The target is 2-amino-4-hydroxy-6-hydroxymethyldihydropteridine diphosphokinase from Chloroflexota: MNLVALSFGSNIDKERNLPEAVRLLHEMTELVEIIAVAPVYETAPTGLLNQPNFFNTAVLIHTPLSATEVKETIINRIETQLKRVRQADKNAPRTIDIDIVLFNDDVFNYELSDGSTRHVPDKDILRFPHVAVPLADLLPDMLHPETGERLSAITTRLLAEIIPGTIWSRPDIQLPGSDMK

The starting design is a 93-residue helical minibinder: MRRRSVRRLTREAFSRAIERIRRRYPLRNAEQRRKRFRYVSAFARLAQDSSRPDREELRRRARELLPGVPEEELEEFVRNLLRFFERRRRLRR

Modelled complex:
């Protein structure tokens, strides 16, 4: 059984799509046990101007699946289903992004079906508050598997480096299974 | 009986079924890797979506998810899936 941290982001119809993605994950009881769901954060987008803000959260799960299997079965299913619900526009962009950010305390690369590779831990833990902050809410004392830093220390450093007001909590957005409060 | 224990034991049965696929299709080369991914994905889909399937229904759905696979592999896959559903049924009693 593997302990997996997933990062969620949505900037299209996000008040519907983020809770729905978490709900779909809750329904996969044969494949996963949801351990914890982080609070929702609203964040300014990285890298592109004129995009809507994102909602971001993190979810901690247990699953017997490998990282490639989680991506190819769980993540792809949720992302496809939410895209299909909005299929009135066949060229609609993705409505939800889900990424594996931690897998146990392991460091490795995994291969996707298209031949591309991904790294675990996700490098964005060290780079962006929208990944690190919700993750640290779930695992504040966990050591980053590559750097040895506590996840809470990573968030403190990243938040000191940003313009104030680019990330804030949204406690009014309720997610299924958010018993952290 | 505690429902939390039933869910845990069911996930353990699923894990054993996935391990049977991993042993059958080890990561020796690109062909075996592609087969493992196809079979694990199909297994996870059918285990999640099927509540009380019979053998013929499972075979039909497996054929749809695994077009062009050898008949011997399809039957082995269906047997593995039936073994999982039988265990799940007993645990839910």
């Amino acid at each position: 059984m593997n302990l997996v941290a997933l990062s969620f982001g949505s900037n299209i119809d996000k008040e519907r799509n983020l809770p729905e993605a978490v709900r779909l994950l809750h329904e996969m009881t044969e494949l996963v046990e949801i351990i914890a769901v982080a609070p929702v954060y609203e964040t300014a987008p990285t890298g592109l101007l004129n995009q809507p803000n994102f909602f971001n959260t993190a979810v901690l799960i247990h699953t017997p699946l490998s990282a490639t299997e989680v991506k190819e079965t769980i993540i792809n299913r949720i992302e496809t289903q939410l895209k299909r619900v909005r299929q009135a526009d066949k060229n609609a962009p993705r409505t939800i992004d889900i990424d594996i950010v931690l897998f146990n305390d392991d460091v490795f690369n995994y291969e996707l079906s298209d031949g591309s590779t991904r790294h675990v831990p996700d490098k964005d833990i060290l780079r962006f508050p929208h990944v690190a902050v919700p993750l640290a809410d779930l695992l504040p004392d966990m050591l980053h598997p590559e750097t040895g830093e506590r996840l809470s220390a990573i968030t403190t450093r990243l938040l000191a480096e940003i313009i104030p007001g680019t990330i804030w909590s949204r406690p009014d957005i309720q997610l299924p299974g958010s018993d952290m409060k | 009986m505690r429902r939390r224990s039933v869910r845990r034991l069911t996930r353990e049965a699923f894990s054993r079924a996935i391990e049977r696929i991993r042993r059958r299709y080890p990561l020796r080369n690109a062909e075996q890797r592609r087969k493992r991914f196809r079979y694990v994905s199909a297994f996870a889909r059918l285990a999640q979506d099927s509540s009380r399937p019979d053998r013929e229904e499972l075979r039909r759905r497996a054929r749809e998810l695994l077009p062009g696979v050898p008949e011997e592999e399809l039957e082995e896959f269906v047997r593995n899936l039936l073994r999982f559903f039988e265990r799940r049924r007993r645990l839910r009693r």

The site spans target residues M28 to E33, the P64 to S66 loop, and the helix carrying T68, E69, E72, T73 and R77. All structures and binding effects here are computed, and confirming them would take experiments. Each candidate makes swaps in the binder and is compared with the parent, the best design so far.

The first candidate carries R45Y in helix 2 and R88Y in helix 4. The starting design has no reliable pose, so neither arginine has known contacts. The swaps render the binder less sticky in prediction. It still fails to settle on the target, leaving no contacts to explain the decline.

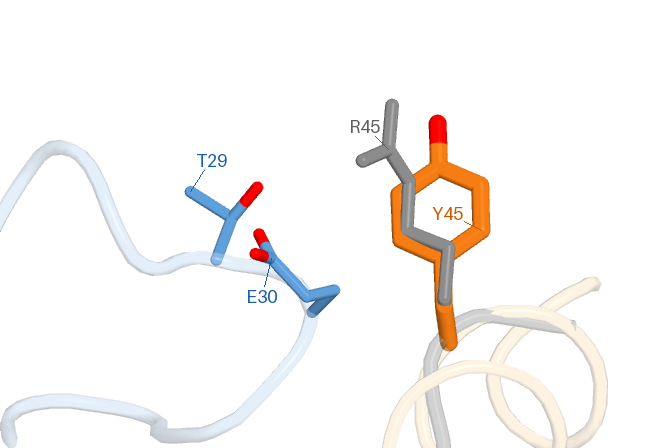
R45Y near target T29 and E30, with the old binder laid onto the new pose, the old side chain gray, the new one orange and target residues blue. Throughout, dashed lines are the polar contacts of just the one model drawn; the text follows the consensus of the predictions, so the two can differ.

Next come S15A in helix 1 and Q48L in helix 2, again at positions without known contacts. The computed verdict is strongly stabilizing for binding, and this becomes the parent. A defined pose appears, with A15 against target P64 and L48 among target M28, L31 and R77. Replacing polar side chains with nonpolar ones probably suits these greasy surfaces, though neither swap can be credited alone.

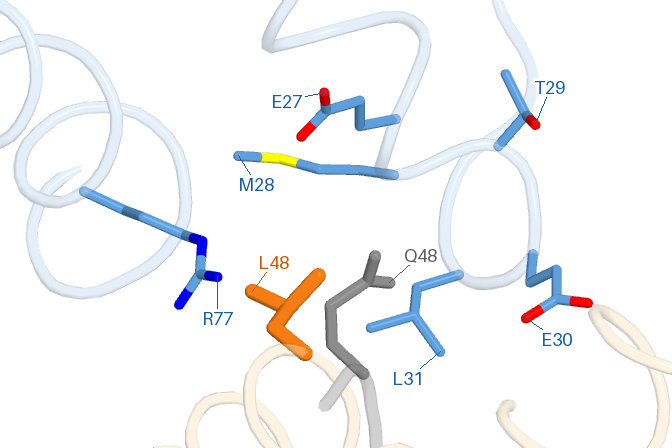
Q48L beside target M28, L31 and R77.

A47W, D49E and F84N follow. In the parent, A47 rests on target L31, D49 forms a salt bridge with target R77, and F84 makes no lasting contact. With these swaps, the binder is predicted to hold the target far less firmly. The pose is lost, perhaps because tryptophan is too bulky for the space beside target L31, although the other swaps may contribute.

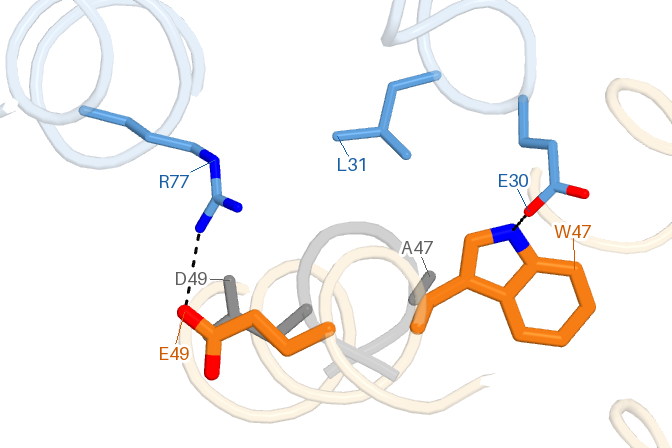
A47W and D49E near target E30, L31 and R77.

Another candidate combines A15S, F37L and R88L. A15 touches target P64, F37 lies across target T68, E69 and E72, and R88 pairs with target E30. With the swaps applied, predicted binding is reduced. S15 and L37 keep the same partners, but L88 loses the salt bridge, a plausible cost. Target L31 also trades its contacts with binder R11 and A47 for one with A44.

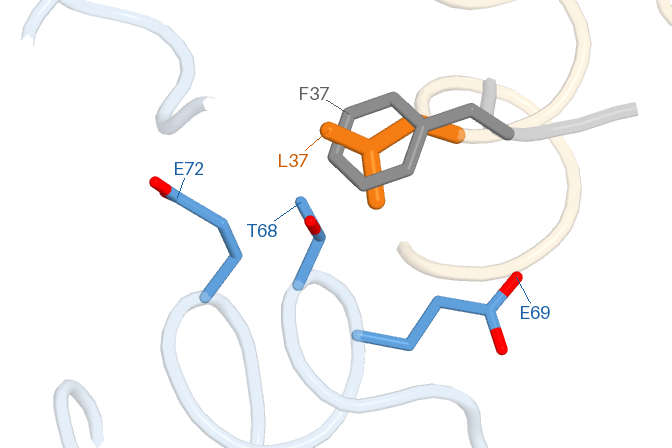
F37L beside target T68, E69 and E72.

I18R and L48F change an isoleucine that grazes target P64 and the leucine seated among target M28, L31 and R77. The pair renders the modelled binder much less sticky. No dependable pose remains. The aromatic ring may fit poorly where leucine sat, or the new charge may be unwelcome near the proline.

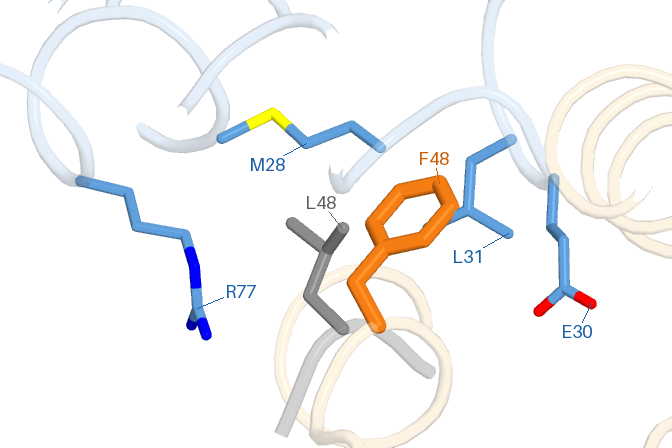
L48F laid onto the parent's pose, with target M28, E30, L31 and R77.

R7K, R11P and I18N all fall in helix 1. R7 and I18 only brush target T29 and P64, respectively, whereas R11 runs along target T29 to E33 and hydrogen-bonds to the backbone there. The set is predicted to be severely destabilizing for binding. The binder no longer docks consistently. Proline is the natural suspect, since it both removes the long side chain and tends to break helices.

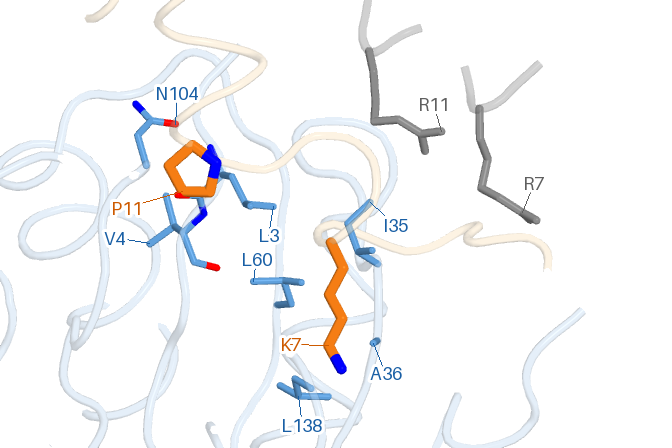
R11P and R7K laid onto the parent's pose, with target residues including L3, V4, I35 and A36.

The next swaps are F14H, R45S and F84W. F14 sits against target L31, P64 and L65, R45 skims target E72 and T73, and F84 has no regular partner. The binder is expected to grip far less firmly. Its placement becomes uncertain, possibly because polar histidine is a poor substitute for phenylalanine on a nonpolar patch.

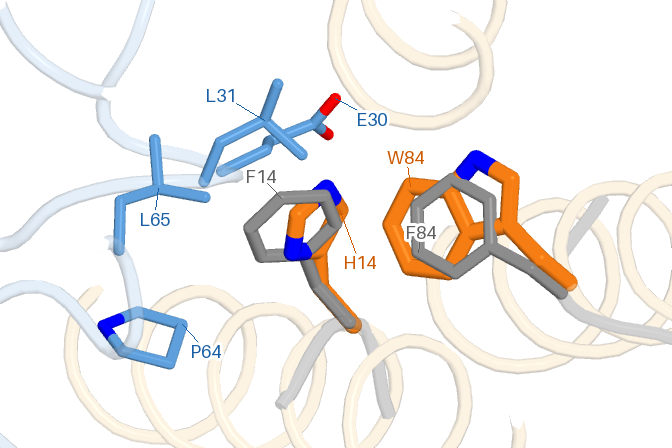
F14H and F84W laid onto the parent's pose, with target E30, L31, P64 and L65.

R11E and A15R alter the arginine along target T29 to E33 and the alanine on target P64. With both applied, computed binding is greatly reduced. No clear pose survives. Glutamate would face the acidic target E30 and E33, and arginine may crowd the proline, so either could be responsible.

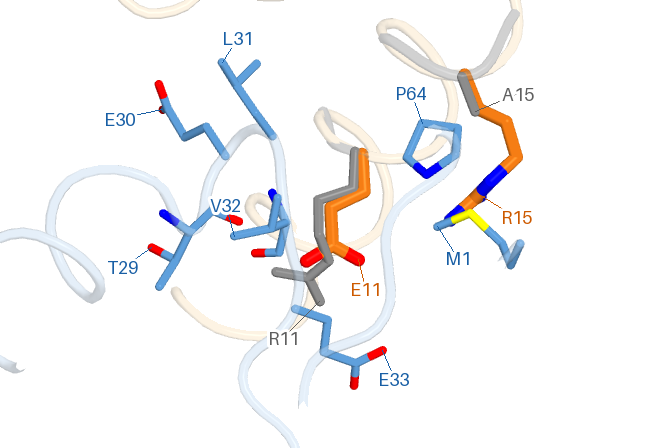
R11E and A15R laid onto the parent's pose, with target T29 to E33 and P64.

F37E and D49E replace the ring lying on target T68, E69 and E72 and the aspartate paired with target R77. They render the binder far stickier in prediction, and both pass into a new parent. E37 hydrogen-bonds to target S66 and still meets T68 and E69, while E49 has no stable contact. Elsewhere, binder R7, A44 and F84 settle onto target T29, L31 and E30, respectively, as R11 and A47 leave target L31 and R11 gives up its hydrogen bond to target T29. The new hydrogen bond and this reseating may drive the gain. The contacts explain it only partly, since a salt bridge disappears and E37 sits near the like charge of target E69.

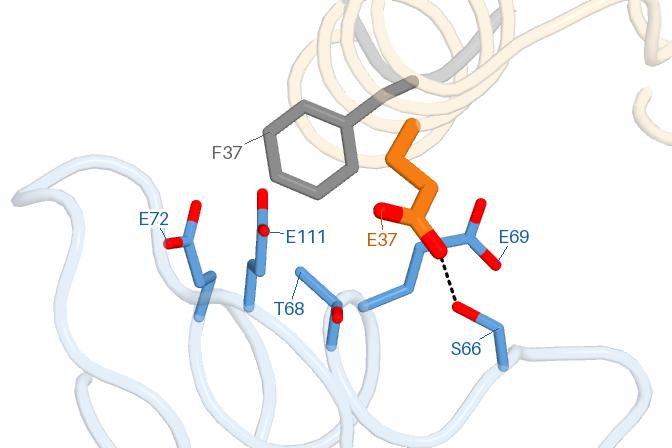
F37E with target S66, T68, E69 and E72.

R7S and R22W remove two arginines from helix 1. R7 leans on target T29, while R22 hydrogen-bonds to the backbone of target P64 and forms a salt bridge with E69. The modelled effect on binding is strongly destabilizing. The pose dissolves, plausibly because tryptophan cannot reproduce the two polar links of R22.

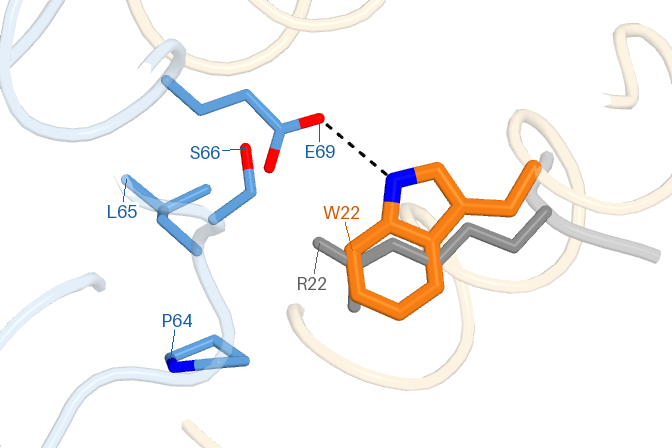
R22W near target P64, L65, S66 and E69.

In helix 2, E31A changes a residue with no steady partner, and R45K changes one at the fringe of target E72 and T73. The binder is predicted to hold about as firmly, so the parent stays. A31 remains out of contact and K45 rests on target T73, suggesting that either long, positive side chain serves here.

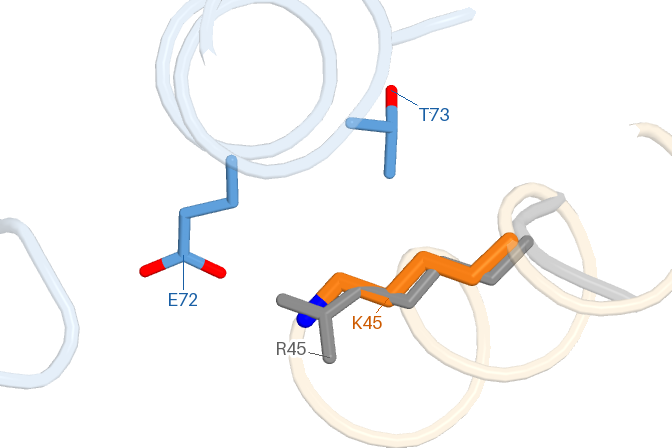
R45K beside target E72 and T73.

R11Q and R88Y each replace a salt-bridging arginine: R11 pairs with target E33, and R88 with target E30. With these applied, binding is expected to be sharply reduced. Q11 hydrogen-bonds to the backbone of target T29 and V32, and Y88 to target E30. These neutral hydrogen bonds apparently do not repay the loss of both charge pairs.

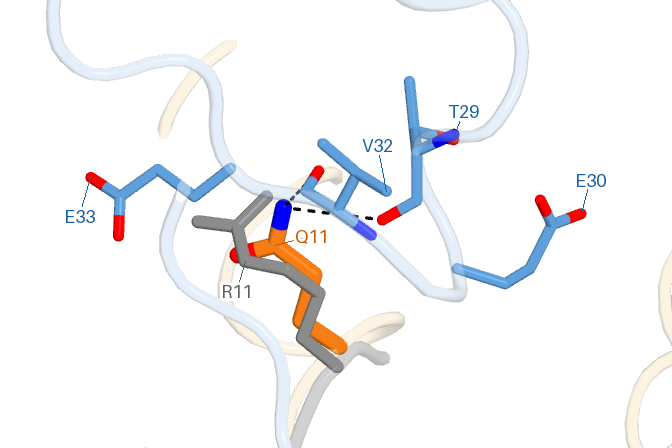
R11Q with target T29, E30, V32 and E33.

R4M, R11L and R45K come next. R4 just reaches target K181, R11 lies on target T29 and E30 while pairing with E33, and R45 skims target E72 and T73. The swaps leave the modelled binder about as sticky as before and are not kept. M4 makes no lasting contact, K45 meets target T73, and L11 nestles against target M1, L31, V32 and E33. Binder R8 takes over the salt bridge to target E33, which, with the leucine's packing, may offset the loss of R11.

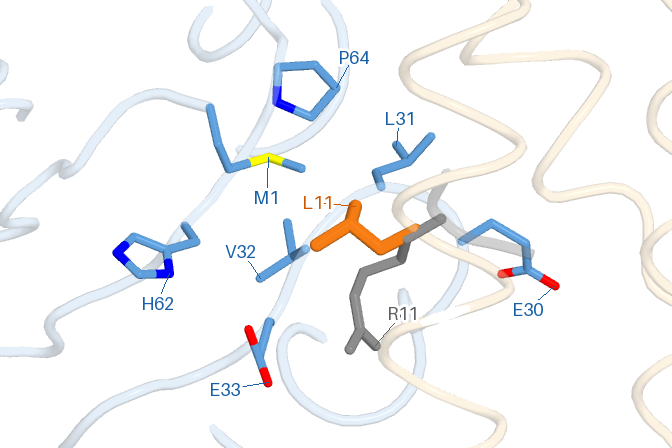
R11L among target M1, L31, V32 and E33.

L27A, A47V and R89A involve a loop leucine and a helix 4 arginine, both without steady contacts, and an alanine that grazes target E30. The computed verdict is stabilizing for binding, and all three enter the parent. V47 packs against target E30 and L31, while both new alanines stay off the target. A modestly larger side chain probably fills spare room at position 47, though indirect help from the other swaps is possible.

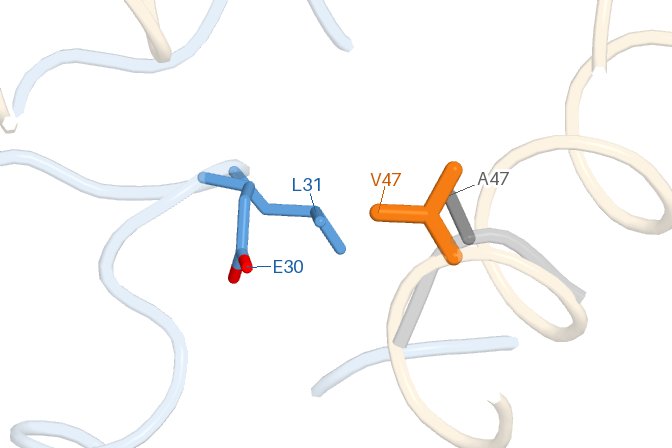
A47V beside target E30 and L31.

Another candidate joins R4M, F14W and R92Y. R4 now brushes target M180, F14 covers target E30, L31, P64 and L65, and R92 forms a salt bridge with target E30. The predicted hold on the target is much less firm. W14 misses target L65, binder A15 comes away from target P64, Y92 only grazes target T29, and M4 has no partner. An oversized ring and the lost salt bridge are both likely costs.

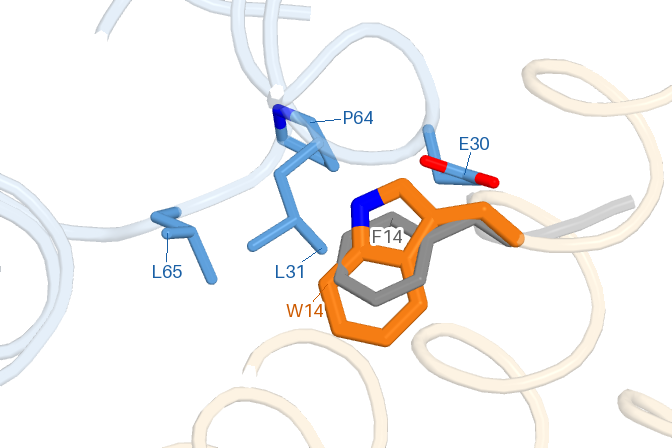
F14W with target E30, L31, P64 and L65.

I21L and E72A change binder residues in helices 1 and 4 that have no regular target contact. With them applied, predicted binding is roughly maintained, and the parent stands. Neither new residue engages the target, which probably explains the result, although binder I18 gains a contact with target L65.

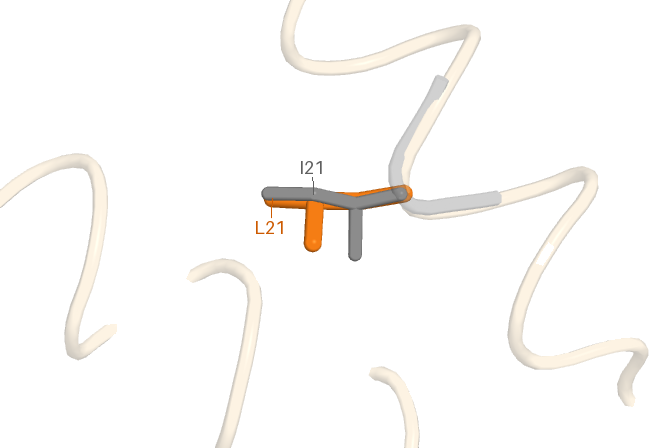
I21L, with no target residue close enough to draw.

R7L and E64G replace the arginine on target T29 and a binder glutamate in helix 3 that lacks a steady partner. They render the binder no more or less sticky in prediction and are not carried forward. L7 also rests on target T29 and G64 stays out of contact, so position 7 seems not to need a charge.

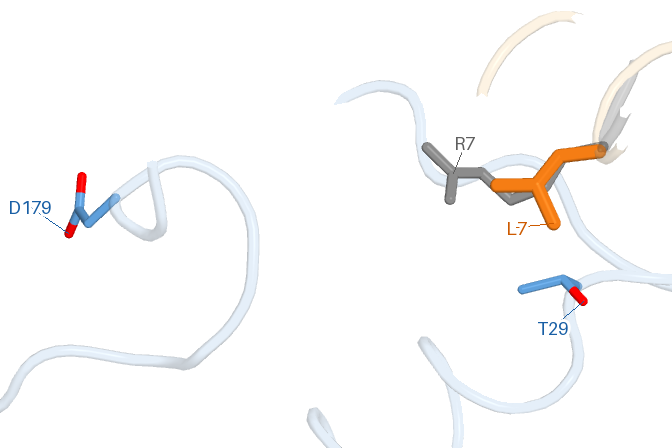
R7L near target T29 and D179.

F14N and R34K alter the ring covering target E30, L31, P64 and L65 and an arginine that just reaches target E111. The pair is computed to be destabilizing for binding. N14 hydrogen-bonds to the backbone of target E30 but gives up the ring's packing, and K34 has no partner. Binder R11, I18 and R45 pick up contacts, while R11 loses its salt bridge and F84 leaves target E30. Uncovering the nonpolar patch is the likeliest cause.

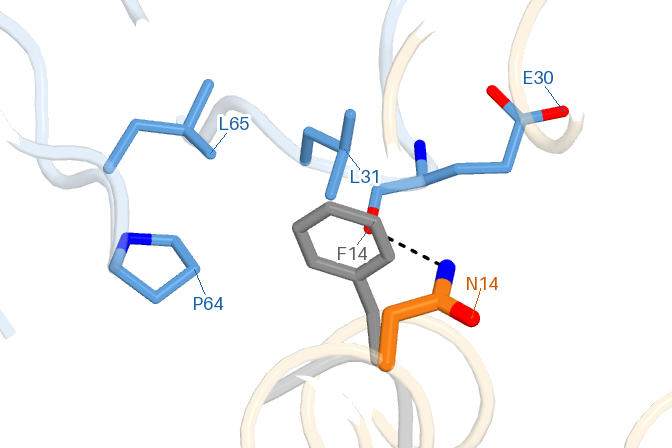
F14N with target E30, L31, P64 and L65.

The best design overall carries S15A, L27A, F37E, A47V, Q48L, D49E and R89A, docks in a well-defined pose, and is predicted to bind far better than the start: MRRRSVRRLTREAFARAIERIRRRYPARNAEQRRKRERYVSAFARLVLESSRPDREELRRRARELLPGVPEEELEEFVRNLLRFFERRARLRR

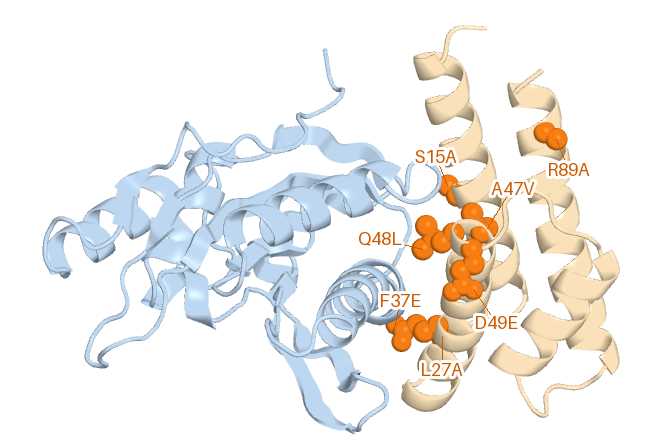
The final complex, with the target pale blue, the binder pale orange and side chains that differ from the start as orange spheres.

Because the swaps come in groups, preferences at single positions are inferences. The predictions favor a closely fitted nonpolar center over target M28, L31, P64 and L65, made from phenylalanine at binder position 14, alanine at 15, valine at 47 and leucine at 48. Around it they favor arginines facing the target's acids: R11 to target E33, R22 to target E69, and R88 and R92 to target E30. Binder E37 and S41 add hydrogen bonds to target S66 and E72, respectively. Position 7 accepts leucine and 45 accepts lysine, while leucine at 11 is tolerated in a candidate where R8 supplies the salt bridge. The changes to avoid are those found in candidates predicted to bind less well: much bulkier residues at 15 or 47, a ring at 48, tryptophan or polar residues at 14, proline or an acid at 11, and removal of the salt-bridging arginines with nothing to take their place.